The target, a nuclease homologue from Bosea lathyri: MVRLDGVEGPGASDVCLDETGAKWACGLQARAALHNLLAGSTLYCKPRQSLGPDQYTSRCVLGSVGGSNWTDRDLAFLLVELGWARPTGTMIERLAPYARAAQQGKLGLWRGDWSIAPPARVN

The starting minibinder: VRRLDEEGGWYAVVPEVDEEEVRRVREAVRRAARALGMSEEELMRILREEGPDGPEYFRQIEEYPRN

Predicted complex (target, then binder):
Amino acid sequence: MVRLDGVEGPGASDVCLDETGAKWACGLQARAALHNLLAGSTLYCKPRQSLGPDQYTSRCVLGSVGGSNWTDRDLAFLLVELGWARPTGTMIERLAPYARAAQQGKLGLWRGDWSIAPPARVN
Amino acid sequence: VRRLDEEGGWYAVVPEVDEEEVRRVREAVRRAARALGMSEEELMRILREEGPDGPEYFRQIEEYPRN
């Protein structure tokens, strides 16, 4: 699995709160959404930052979709726009319009205003 | 599935569900079910039966041969 640069999302086992405060498996659902988004596409990735030996954050675009507007095919932009990822670090300003759109649409984790329930072992 | 770019980029073909993905997802299901207060079987049933993106993905996870 490639780690995307400039975004964060729920861990696979994370649980979130929805608009009523009910818990749901947001991490697993985000993973399913990612798989569905990638289905039938080739992913092109370039490494951006080293996290250690053989570990990098990357920028990835979906397949050989034509055109010069790579931001329409950038996986991080797509995930943020769908509400499955949130901008971090240097990408906050660049991704803000996409995050706002997802938030306004109550997409993904924004259905509960990005409320990830604390894990049972935090205490 | 990788690396064909002179500028240090990598191409990755989107893999179908493989053994490593299944293992990670099954572990995540165990942990999420505990956090939700339900059995793994019930959580998997919900994941497979609800949501527009989940049924096909989680069916592949559940049906993947063990071992």

The site spans the target's helix from Leu28 to Leu38, its strand from Leu43 to Pro47, and nearby loops. The binder pairs a strand with that strand and brings three helices alongside. Every structure and binding effect here is computed, not measured.

## Ala28Ser/Tyr57Ser

We begin with binder Ala28, which rests on target Ala12, Ser13 and Leu28, and binder Tyr57, which lies across target Arg31, Ala32 and His35. Predicted affinity after Ala28Ser/Tyr57Ser stands below the starting design's. Ser28 loses Leu28, and Ser57 reaches only His35. Lost packing probably matters, though either replacement could be responsible.

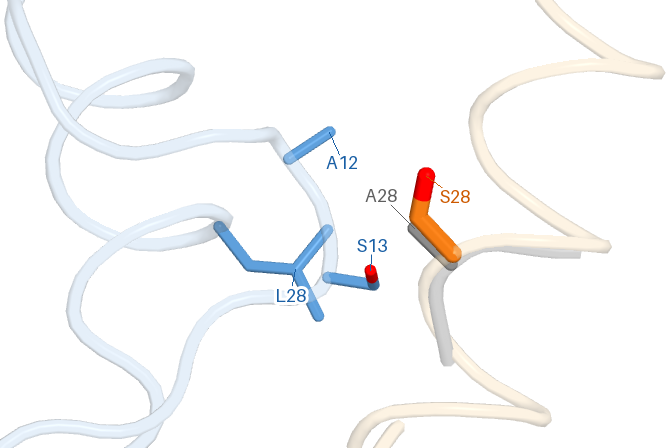
Ala28Ser beside target Ala12, Ser13 and Leu28, with the old side chain gray, the new one orange and the target blue. Here and below, any dashes link polar atoms that lie close in one sampled model; the text goes by what most predictions agree on, which may be fewer bonds.

## Arg24Leu

In the binder's first helix, Arg24 sits near another positive charge, target Arg31. All told, the Arg24Leu variant is predicted to bind about the same. Leucine removes the like charge and packs against Arg31, so the repulsion seems to cost little. Arg24 stays.

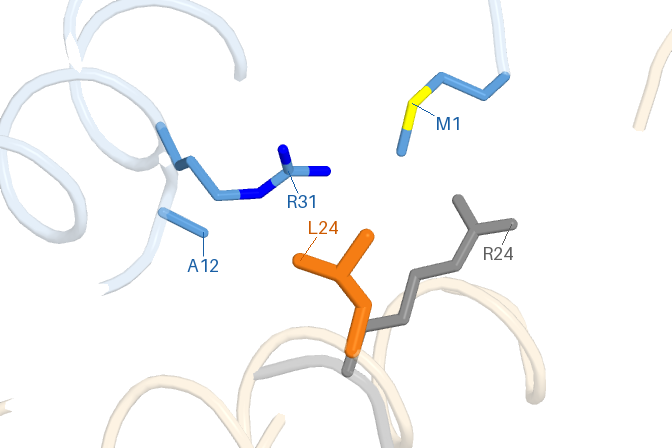
Arg24Leu with target Met1, Ala12 and Arg31.

## Ala35Thr

Further along, binder Ala35 only grazes target Val15 and Lys23. Put simply, Ala35Thr makes the modelled binder stick more tightly. Threonine packs against Val15 and Pro119 and hydrogen-bonds to Ala120's backbone, while its own backbone bonds to Lys23. It likely fills space that alanine leaves empty. This becomes the parent sequence, our base for further replacements.

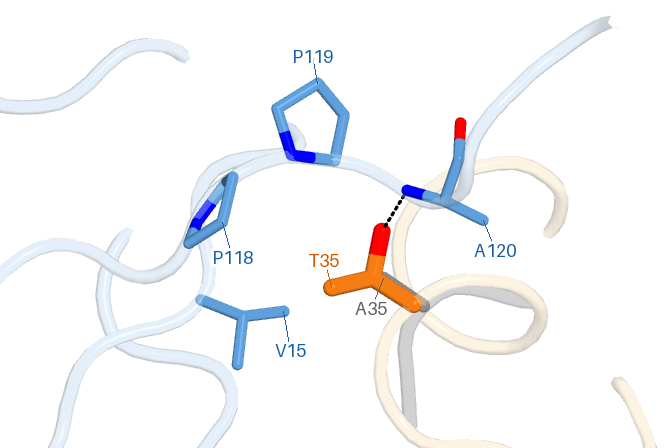
Ala35Thr with target Val15, Pro118, Pro119 and Ala120.

## Ala28Gly/Arg31Glu

Binder Ala28 touches target Ala12, Ser13 and Leu28, while binder Arg31 leans on Ser13. The Ala28Gly/Arg31Glu variant's predicted grip is looser than before. Glu31 keeps its contact, but Gly28 hardly reaches its neighbors. Losing a methyl group and helix stability could explain this, as could the charge reversal.

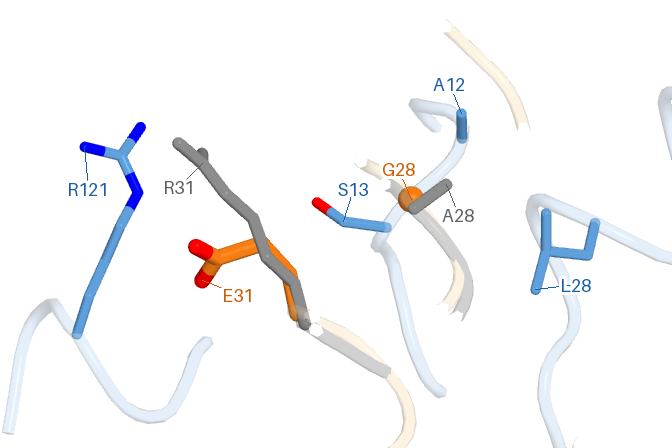
Ala28Gly/Arg31Glu with target Ala12, Ser13, Leu28 and Arg121.

## Tyr57Val

In the binder's third helix, Tyr57 covers target Arg31, Ala32 and His35. Think of Tyr57Val as a predicted downgrade to binding. Valine keeps Ala32 and His35 but misses Arg31, so it is probably too short.

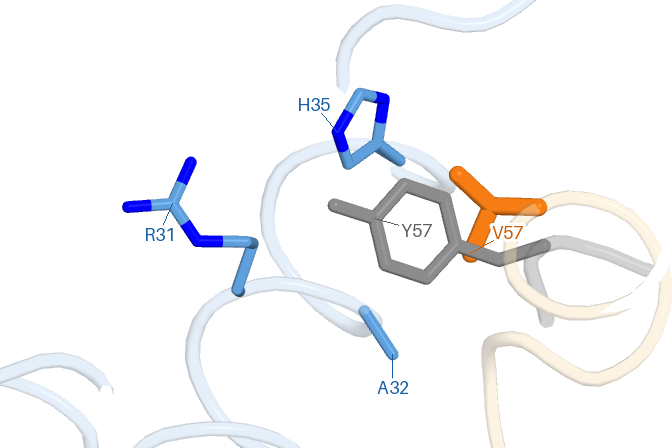
Tyr57Val with target Arg31, Ala32 and His35.

## Tyr57Glu

Now the same ring, lying against target Arg31, gives way to an acid. Computed affinity after Tyr57Glu stands far below that of the parent sequence. Glutamate forms a salt bridge with Arg31 and touches Ala32, but loses His35, while binder Phe58 loses Ala32. A charge pair apparently cannot replace broad packing here.

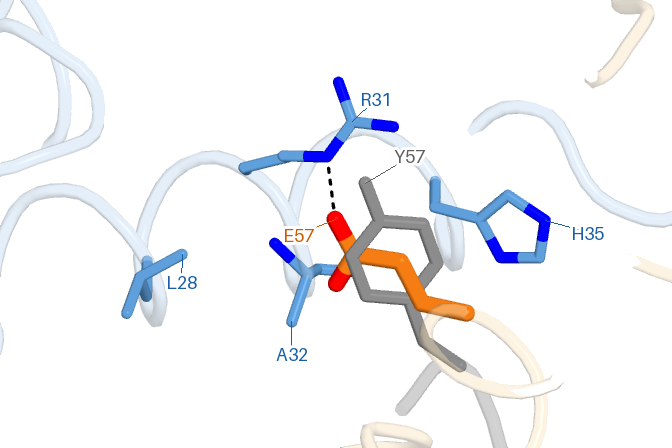
Tyr57Glu with target Leu28, Arg31, Ala32 and His35.

## Tyr57Leu

What about leucine on that three-residue patch? All told, the Tyr57Leu variant is expected to bind much like the parent sequence. Leucine reaches target Arg31, Ala32 and His35, suggesting that nonpolar coverage matters more than an aromatic ring. Tyr57 stays.

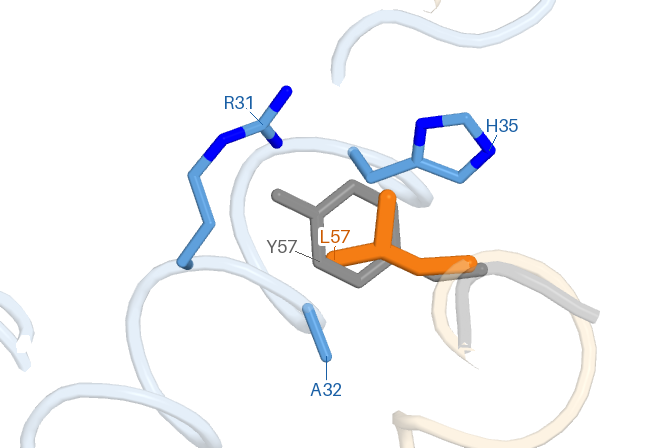
Tyr57Leu with target Arg31, Ala32 and His35.

## Val1Ala/Asp53Ser

The binder's terminal Val1 touches target Asp54, and its loop residue Asp53 packs against and hydrogen-bonds to target Asn36. Put simply, Val1Ala/Asp53Ser is predicted to make the binder stick more tightly. Ala1 has no stable contact. Ser53 touches Ala32 and hydrogen-bonds with Gln29 and Asn36, and binder Pro52 now meets Gln29. The loop may sit closer, though neither replacement is tested alone. Both enter the parent sequence.

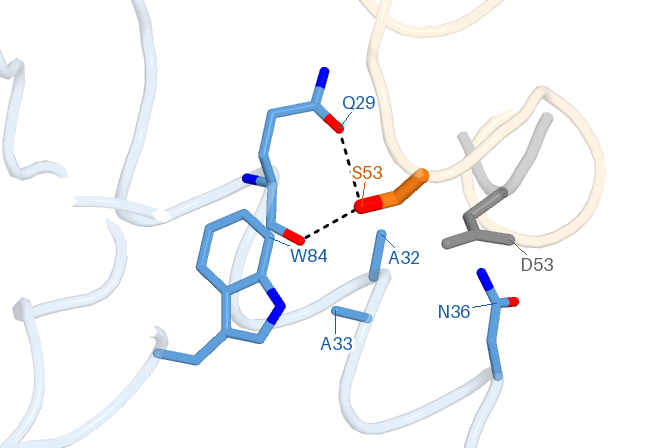
Asp53Ser with target Gln29, Ala32, Ala33, Asn36 and Trp84.

## Ala12Val/Ser53Arg

Binder Ala12, in the pairing strand, touches target Tyr44, while Ser53 bonds with target Gln29 and Asn36. The Ala12Val/Ser53Arg variant's modelled grip is about as tight as before. Val12 retains Tyr44, but Arg53 merely packs against Asn36. Either serine's hydrogen bonds are dispensable or something compensates. The parent sequence stands.

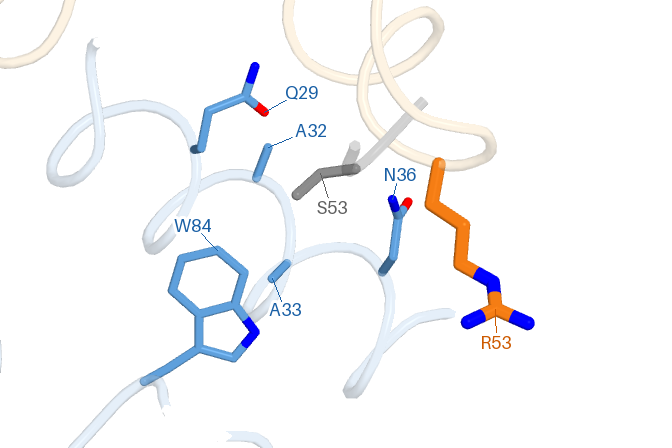
Ser53Arg with target Gln29, Ala32, Ala33, Asn36 and Trp84.

## Leu47Lys

From the binder's second helix, Leu47 presses on target Leu28 and Gln29. Think of Leu47Lys as a computed downgrade to binding. Lysine hydrogen-bonds to Gln29 and Ala25's backbone, but the packing disappears. Those bonds probably fail to repay the lost hydrophobic contact.

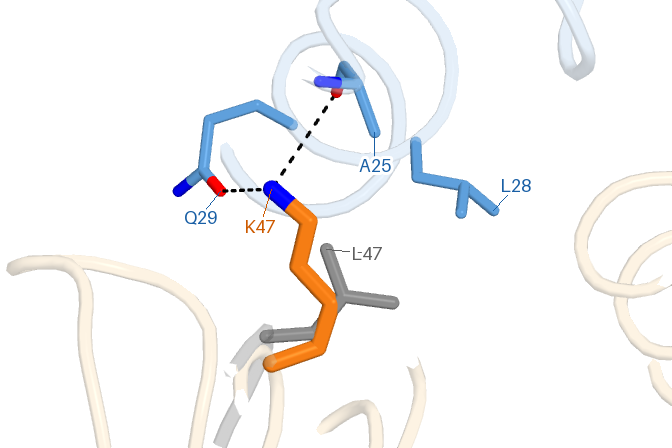
Leu47Lys with target Ala25, Leu28 and Gln29.

## Thr35Trp

Binder Thr35 touches target Val15 and Pro119 and bonds with Lys23 and Ala120. Predicted affinity after Thr35Trp stands roughly level with the parent sequence's. Tryptophan loses both hydrogen bonds but spreads over Val15, Pro118, Pro119 and Ala120. Wider packing plausibly compensates. Thr35 stays.

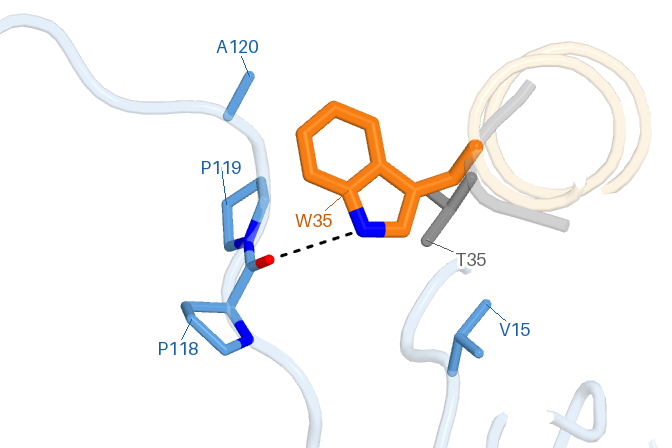
Thr35Trp with target Val15, Pro118, Pro119 and Ala120.

## Tyr57Thr

We return to binder Tyr57, over target Arg31, Ala32 and His35. All told, the Tyr57Thr variant binds more weakly in the prediction. Threonine touches only Ala32, and like valine it seems too short for this patch.

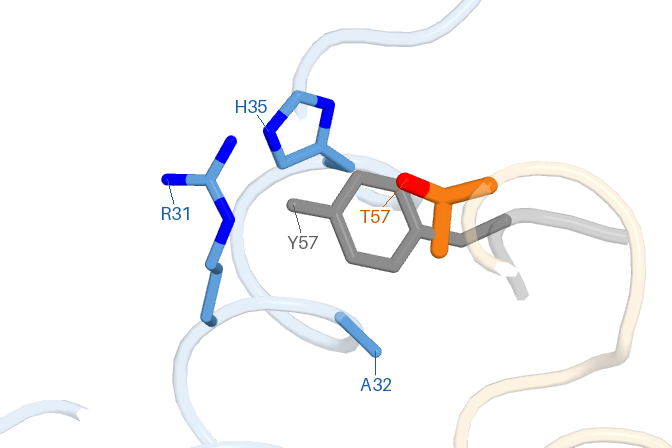
Tyr57Thr with target Arg31, Ala32 and His35.

## Leu43Asn

Binder Leu43, in the second helix, just brushes target Ala25 and Leu28. Put simply, Leu43Asn is predicted to make the binder stick far less tightly. The variant cannot be placed reliably on the target. Such faint contacts do not explain this; perhaps leucine supports the binder's own hydrophobic core.

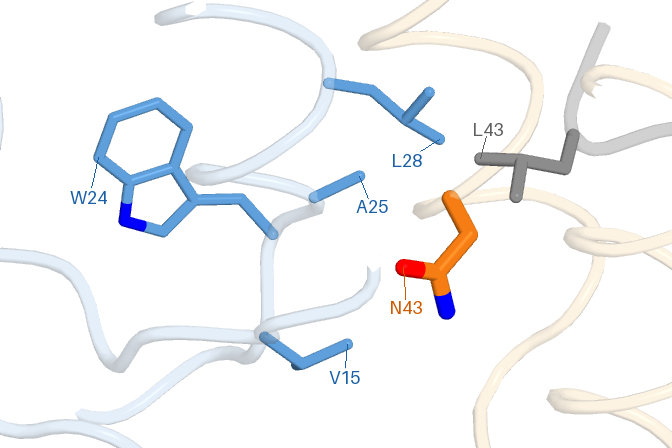
Leu43Asn, laid onto the earlier design's pose, with target Val15, Trp24, Ala25 and Leu28.

## Trp10Tyr

On the binder's pairing strand, Trp10 contacts target Tyr44, Cys45, Lys46, Val61 and Val65. The Trp10Tyr variant's expected grip is little changed. Tyrosine keeps the first three and loses both valines, which therefore seem to contribute little. Trp10 stays.

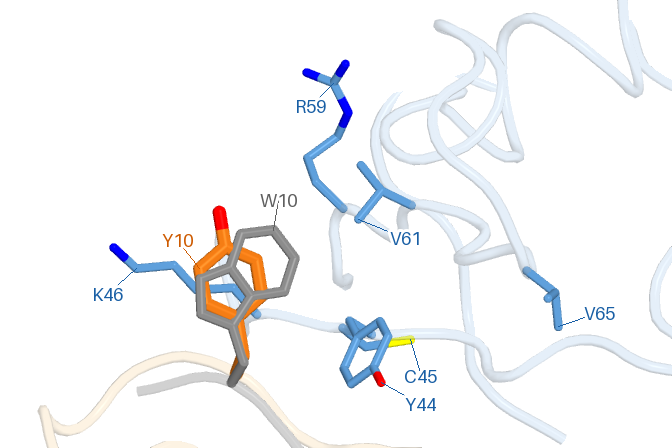
Trp10Tyr with target Tyr44, Cys45, Lys46, Arg59, Val61 and Val65.

## Ala12Gly/Phe58Tyr

Binder Ala12 touches target Tyr44, and Phe58, in the third helix, rests on target Leu28 and Ala32. Think of Ala12Gly/Phe58Tyr as roughly neutral for predicted binding. Gly12 makes only faint contact, while Tyr58 keeps the packing and adds a hydrogen bond to Leu28's backbone. These effects may cancel, or both may be small. Neither replacement is kept.

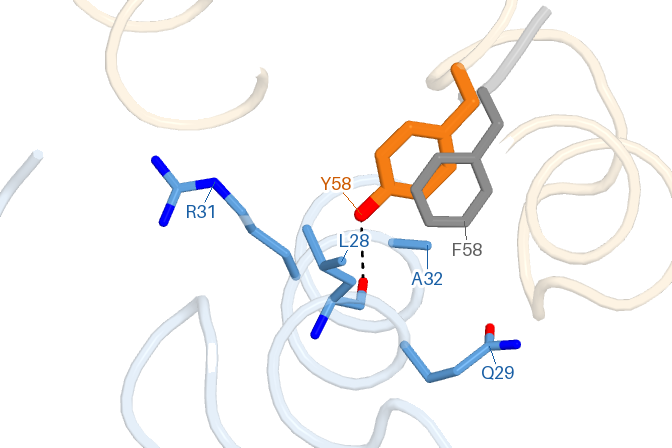
Phe58Tyr with target Leu28, Gln29, Arg31 and Ala32.

## Glu6Leu

In the binder's first strand, Glu6 has no lasting contact with the target. Modelled affinity after Glu6Leu stands above that of the parent sequence. Leucine packs against target Tyr44, probably burying more of its ring, although binder Trp10 loses target Val61. The replacement is kept.

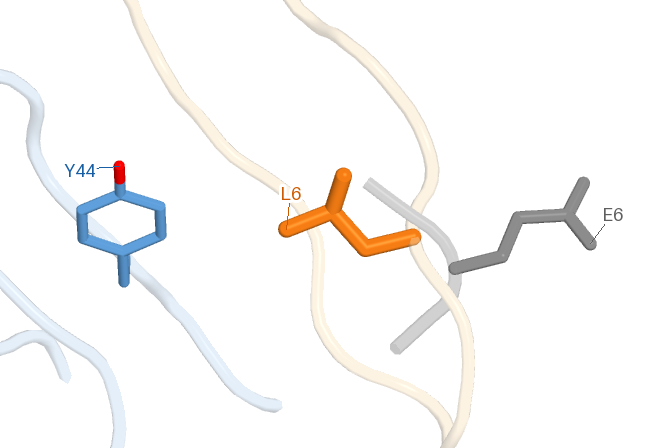
Glu6Leu with target Tyr44.

## What this target wants

The best design carries Val1Ala/Glu6Leu/Ala35Thr/Asp53Ser and is predicted to bind far better than the start, through a confidently modelled interface.

Its sequence: ARRLDLEGGWYAVVPEVDEEEVRRVREAVRRAARTLGMSEEELMRILREEGPSGPEYFRQIEEYPRN

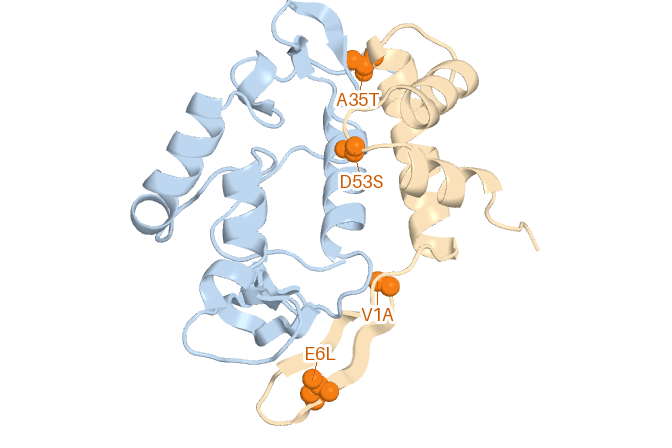
The final complex, with the target pale blue, the binder pale orange and side chains that differ from the start as orange spheres.

The predictions favor nonpolar coverage of the target's helix: tyrosine or leucine at binder position 57 across Arg31, Ala32 and His35, and leucine at 47 against Leu28 and Gln29. Alanine at 28 and an aromatic ring at 58 also meet target Leu28, though neither position is tested alone.

Along the target's strand, the favored design keeps its backbone pairing, with leucine at binder position 6 and tryptophan or tyrosine at 10 against Tyr44. Binder position 35 prefers more than alanine, with threonine or tryptophan reaching target Val15 and Pro119. Serine suits binder position 53, although its hydrogen bonds may not be essential.

The predictions argue against short or acidic side chains at binder position 57, lysine at 47 and asparagine at 43. At both 47 and 57, trading packing for a hydrogen bond or salt bridge lowers computed affinity.